User: How does this starting nanobody sit on its target, a barstar (barnase inhibitor) domain-containing protein from Erwiniaceae?

Nanobody: EVQLVESGGGLVQPGGSLTLSCAASGFISDALLMAWYRQAPGKKRELVAGILRRGTRLYMDSVKGRFTISRDNAKNSVYLQMNSLRAEDTAVYYCAADLAEGFEEVTYWGQGTLVTVSS

Target: MLEMHFDFSILNSRMAFYRSFAEQSGAGEHFGANLDALWDVLTGELALPARLWLYHLPPRAERGELAAIIALLEEAACELDGELILQPA

Model: It rests mostly against the target's helices. With each chain numbered sequentially, not by an antibody scheme, the binder's CDR2 puts Leu52, Thr56 and Leu58 on a patch formed by target Trp39, Ala71, Leu72 and Glu75. Binder Arg53 and Arg54 form salt bridges with target Asp36 and Asp40, respectively.

In CDR1, Leu32 and Leu33 cover target Asn34 through Asp36, while Asp98 and Glu105 of CDR3 pair with target Arg14. The framework adds contacts with target Arg60, Glu62 and Ala67. All the structures and binding outcomes discussed here are computed predictions rather than measurements.

User: What happens with valine in place of the binder's Leu58?

Model: Predicted binding is greatly reduced. Leucine lies against target Ala71, Leu72 and Glu75, whereas the variant has no reliable docked position. Valine is shorter and branches nearer the backbone, so it probably fits this helical surface poorly.

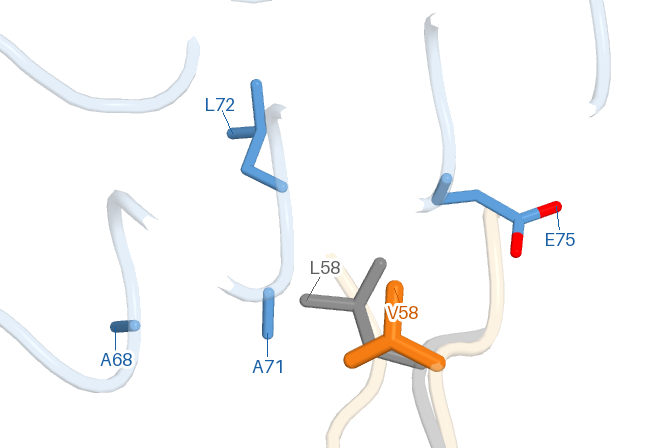
Valine in place of Leu58 is overlaid on the earlier pose, with the old side chain gray, the new one orange, and target Ala68, Ala71, Leu72 and Glu75 blue. These views use one predicted model apiece and draw its polar contacts as dashes; the text counts only contacts that most of the models share.

User: And lysine in place of Arg53, also in CDR2?

Model: The calculation disfavors it. Lysine keeps the salt bridge to target Asp36, but the binder shifts and trades several contacts. Its Leu52, for instance, leaves target Trp39 and picks up Ala71. Arginine's broad charged end may hold the pose in a way that charge alone cannot.

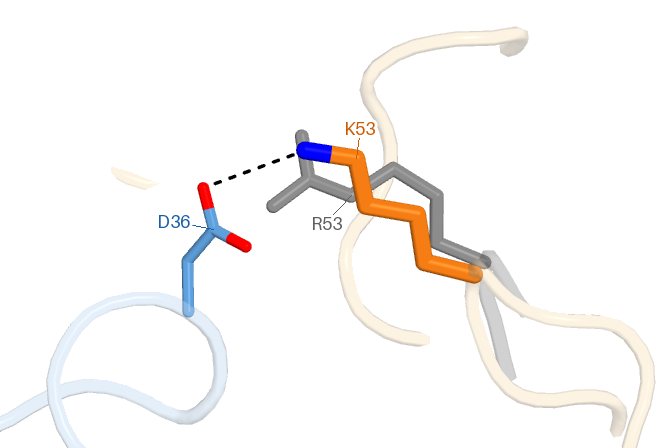
Lysine in place of Arg53 appears beside target Asp36, with the old binder overlaid on the new pose.

User: What about asparagine in place of its neighbor Arg54?

Model: Predicted binding is improved. Arginine leans on target Trp39 and pairs with Asp40, while asparagine only grazes Trp39, so the contacts do not explain the gain. This variant becomes the parent, the design on which further mutations are made and judged.

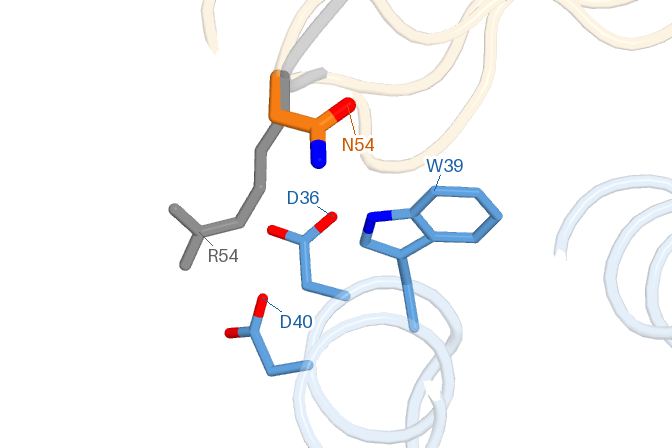
Asparagine in place of Arg54 is shown with target Asp36, Trp39 and Asp40.

User: Suppose the binder has serine in place of Asn54 and aspartate in place of Glu105.

Model: That pair is strongly disfavored by the calculation. Ser54 adds a hydrogen bond to target Glu75. Asp105 keeps glutamate's salt bridge to target Arg14 and its hydrogen bonds to Tyr18 and the Leu35 backbone. However, the pose moves, and binder Leu47 and Leu52 lose target Ala67 and Trp39, respectively. The shorter acid may pull the binder out of position, though neither mutation is tested alone.

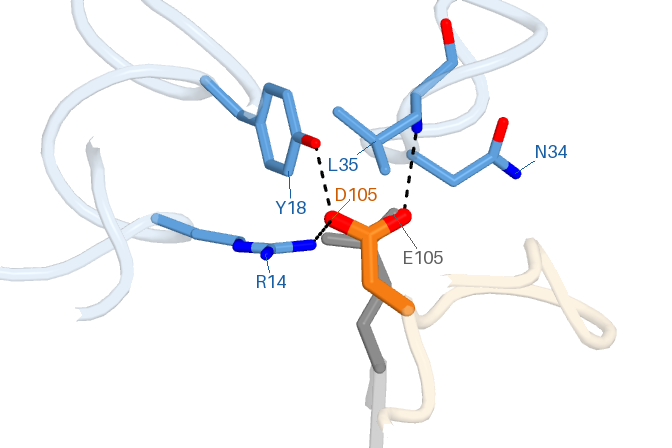
Aspartate in place of Glu105 is shown with target Arg14, Tyr18, Asn34 and Leu35.

User: How does isoleucine in place of Phe103 in CDR3 fare?

Model: Predicted binding is essentially unchanged. Both side chains only brush target Met15, which suggests the aromatic ring contributes little. The parent keeps phenylalanine.

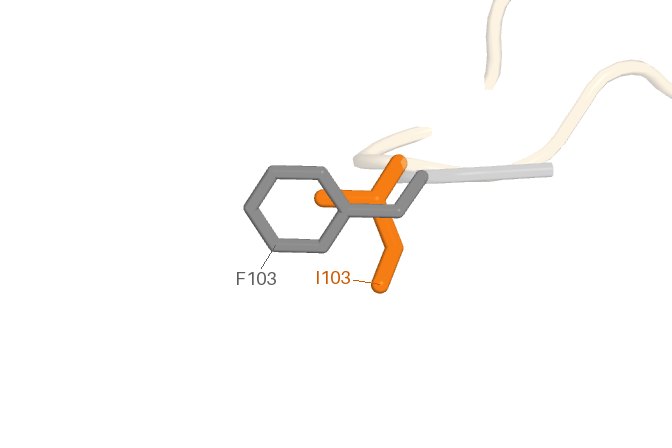
Isoleucine in place of Phe103 is shown with no target residue near enough to draw.

User: And isoleucine in place of Leu99, in the same loop?

Model: The calculation has no real preference. Neither residue makes a lasting contact with the target, so moving the branch point probably alters little at the interface. Leu99 stays.

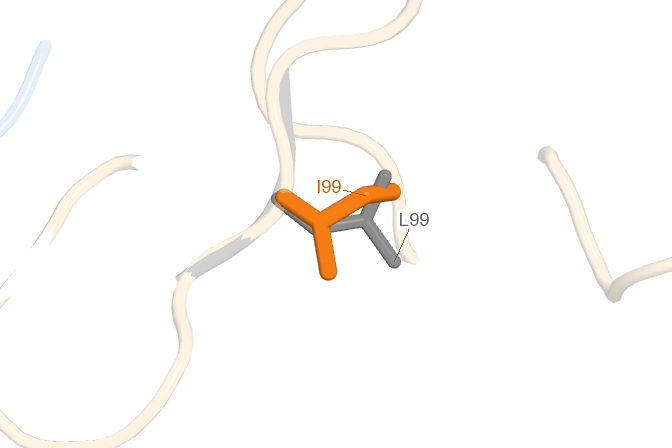
Isoleucine in place of Leu99 appears without any target residue in drawing range.

User: What about arginine in place of binder Thr56, together with leucine in place of Glu105?

Model: Predicted binding is sharply reduced. In the parent, Thr56 touches target Trp39 and Glu105 makes its polar contacts, but the variant cannot be placed with confidence. Leucine cannot supply glutamate's salt bridge or hydrogen bonds, and arginine may crowd the tryptophan. Either mutation could be responsible.

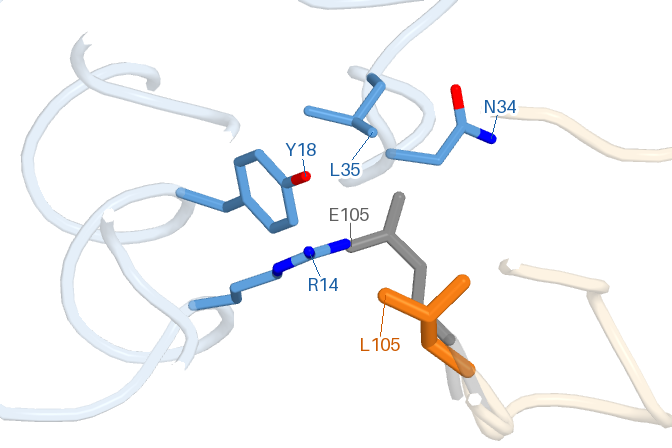
Leucine in place of Glu105 is overlaid on the earlier pose beside target Arg14, Tyr18, Asn34 and Leu35.

User: What does isoleucine in place of Ala100 in CDR3 do?

Model: It is favored by the calculation. Alanine has no consistent partner, while isoleucine reaches target Asn34, and covering that extra surface plausibly helps. Elsewhere, binder Asp61 gains a salt bridge to target Arg60, and binder Arg53 loses its close packing against target Asp36. Ile100 joins Asn54 in the parent.

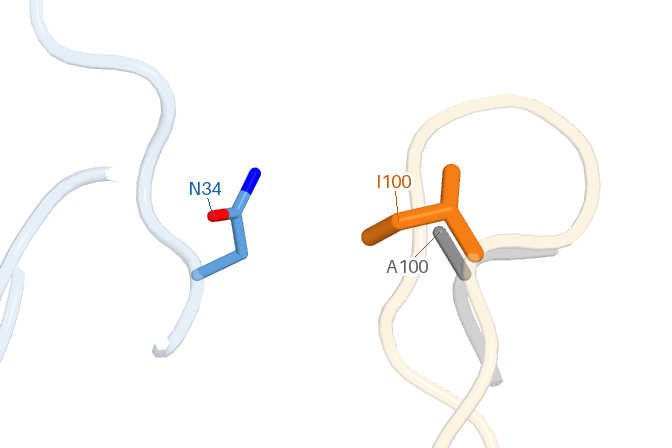
Isoleucine in place of Ala100 is shown with target Asn34.

User: Consider glutamate in place of Leu52 and methionine in place of Asn54, both in CDR2.

Model: The calculation heavily disfavors this variant. The parent's Leu52 nestles against target Trp39 and Leu72, with binder Asn54 just skimming the tryptophan, and no dependable pose emerges once both change. Burying a charge on that nonpolar patch is a likely cost, although methionine's share cannot be separated.

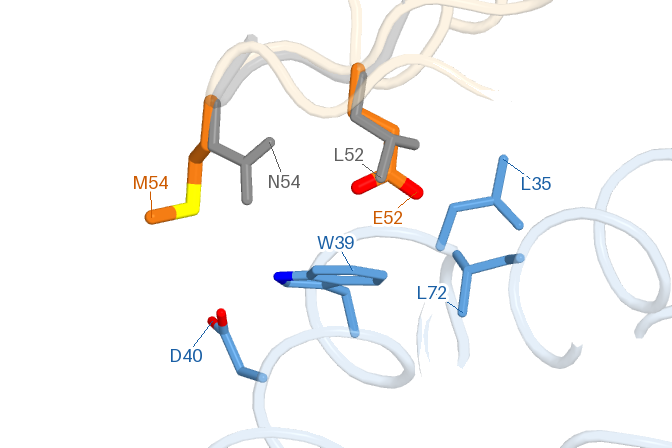
Glutamate in place of Leu52 and methionine in place of Asn54 are overlaid on the earlier pose near target Leu35, Trp39, Asp40 and Leu72.

User: What about phenylalanine in place of the binder's Glu105?

Model: Predicted binding is much reduced. Glutamate ties together target Arg14, Tyr18 and the Leu35 backbone, and this single mutation leaves the binder's placement uncertain. The site appears to need a negative charge and hydrogen bond acceptors, and the bulky ring offers neither.

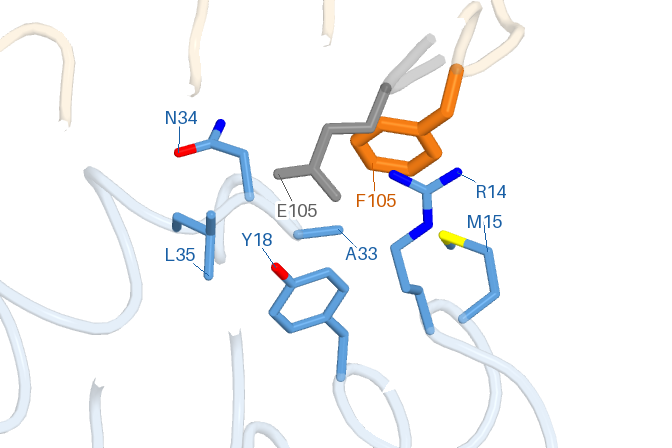
Phenylalanine in place of Glu105 is shown with target residues including Arg14, Tyr18, Asn34 and Leu35.

User: And valine in place of Thr56 in CDR2?

Model: This leaves predicted binding about the same. Valine has nearly the shape of threonine and touches the same target residues, Trp39 and Glu75, so the hydroxyl seems dispensable. The parent retains threonine.

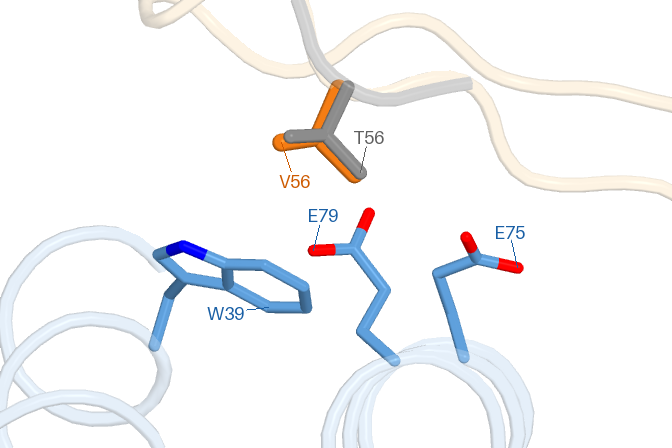
Valine in place of Thr56 is shown with target Trp39, Glu75 and Glu79.

User: How about isoleucine in place of binder Leu52?

Model: It is strongly disfavored by the calculation. Isoleucine still meets target Trp39 and Leu72 and even adds Leu35. Yet binder Glu105 loses its hydrogen bond to target Tyr18, and binder Leu32 and Ile100 come away from target Asp36 and Asn34, respectively. Branching next to the backbone may change how CDR2 seats and so disturb the other loops.

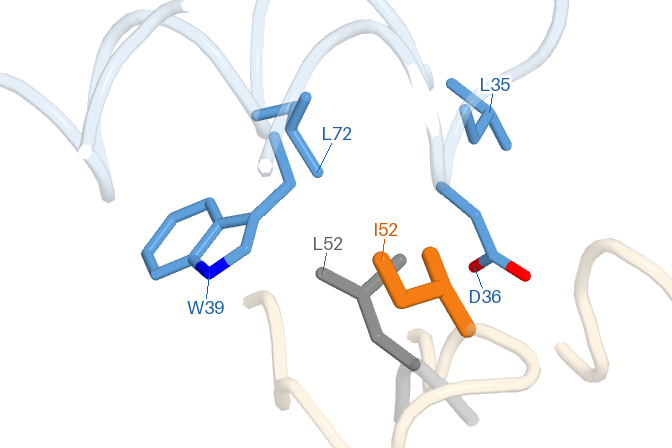
Isoleucine in place of Leu52 is shown with target Leu35, Asp36, Trp39 and Leu72.

User: What follows from glutamate in place of binder Arg53?

Model: Predicted binding is reduced by a wide margin. The salt bridge with target Asp36 gives way to two negative charges close together, which probably repel. That fits the smaller penalty for lysine, which keeps the positive charge.

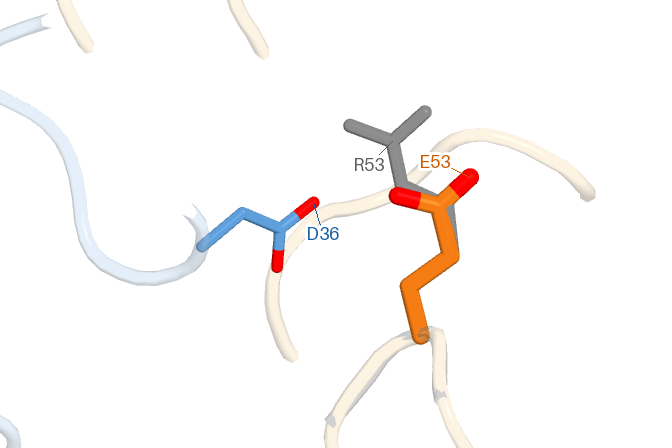
Glutamate in place of Arg53 is shown with target Asp36.

User: And isoleucine in place of binder Leu58?

Model: The calculation strongly disfavors it. Isoleucine keeps the contact with target Glu75 but loses Ala71 and Leu72. Like valine, it branches at the first side-chain carbon, so both results suggest that this surface needs leucine's more distant fork.

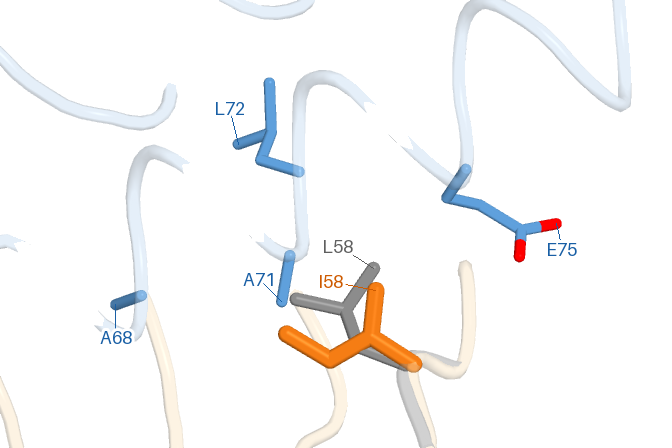
Isoleucine in place of Leu58 is shown with target Ala68, Ala71, Leu72 and Glu75.

User: What about valine in place of Leu32 in CDR1, with tyrosine in place of Glu105 in CDR3?

Model: Together they greatly reduce predicted binding. The parent's Leu32 spans target Asn34, Leu35 and Asp36, but the variant settles into no trustworthy pose. Losing glutamate's polar contacts could be enough, as the phenylalanine variant suggests, so valine's own effect is unknown.

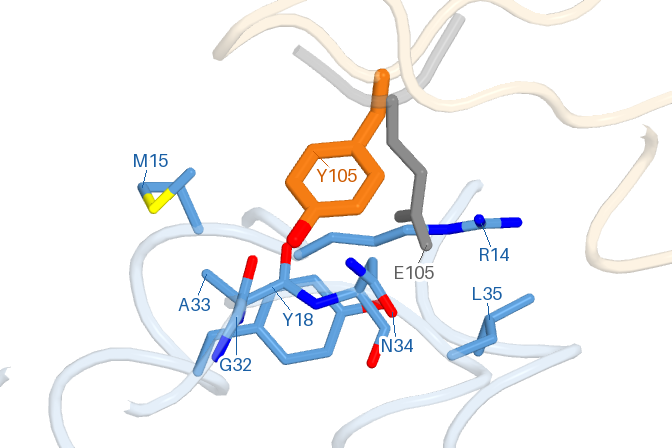
Tyrosine in place of Glu105 is overlaid on the earlier pose near target residues including Arg14, Tyr18, Asn34 and Leu35.

User: Suppose CDR2 has isoleucine in place of Leu52 and serine in place of Thr56.

Model: This combination is heavily disfavored by the calculation. Ile52 still contacts target Trp39 and Leu72, while Ser56 keeps target Trp39 but loses Glu75. Isoleucine alone already carries a large penalty, and serine evidently does not rescue it.

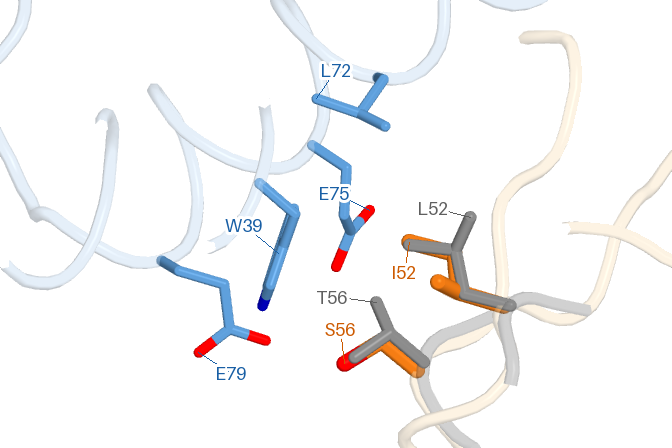
Isoleucine in place of Leu52 and serine in place of Thr56 are shown with target Trp39, Leu72, Glu75 and Glu79.

User: And leucine in place of Ile100 with isoleucine in place of Thr107, both in CDR3?

Model: Predicted binding is improved, and both mutations are kept. Leu100 touches target Asn34 as isoleucine does, and position 107 hardly reaches target Arg14 with either residue. Binder Lys44 gains a contact with target Ala61. These small differences do not clearly explain the gain, and neither mutation can be credited alone.

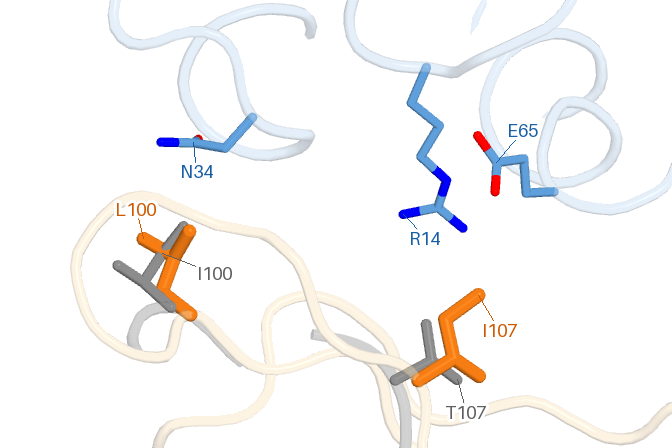
Leucine in place of Ile100 and isoleucine in place of Thr107 are shown with target Arg14, Asn34 and Glu65.

User: Which design ranks highest overall?

Model: The one carrying asparagine in place of Arg54, leucine in place of Ala100 and isoleucine in place of Thr107. Its predicted binding is greatly improved over the start, and its interface is modelled with confidence.

Its sequence is: EVQLVESGGGLVQPGGSLTLSCAASGFISDALLMAWYRQAPGKKRELVAGILRNGTRLYMDSVKGRFTISRDNAKNSVYLQMNSLRAEDTAVYYCAADLLEGFEEVIYWGQGTLVTVSS

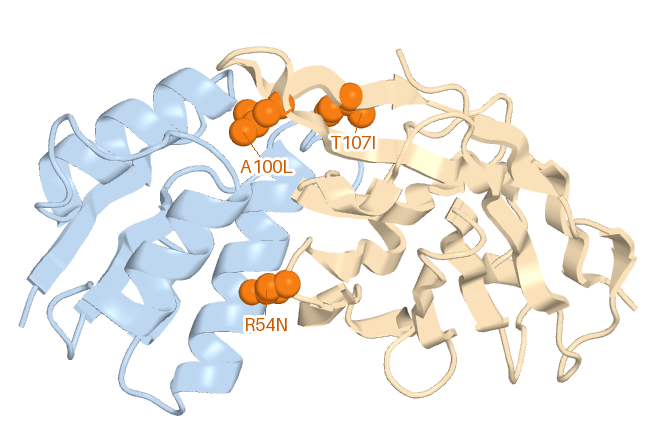
The whole final complex is shown with the target pale blue, the binder pale orange and the side chains that differ from the start as orange spheres.

User: What does this target want from a binder?

Model: The predictions favor leucine at binder positions 52 and 58, against the target's Trp39, Ala71 and Leu72 patch. They also favor arginine at 53, opposite target Asp36, and glutamate at 105, where it reaches target Arg14, Tyr18 and the Leu35 backbone. The CDR1 leucines and binder Asp98 also sit in the interface, but no variant tests them alone.

Around that core there is more freedom. The calculation prefers asparagine to arginine at binder position 54, and a larger aliphatic residue to alanine at 100, beside target Asn34. It accepts valine at 56 and isoleucine at 99 or 103, and favors isoleucine at 107 in combination with Leu100.

The predictions argue against a negative charge facing target Asp36, nonpolar or aromatic replacements for binder Glu105, and side chains that branch next to the backbone at 52 or 58. At the core positions, shape and reach appear to matter along with charge and hydrophobicity, so even a conservative mutation can be costly.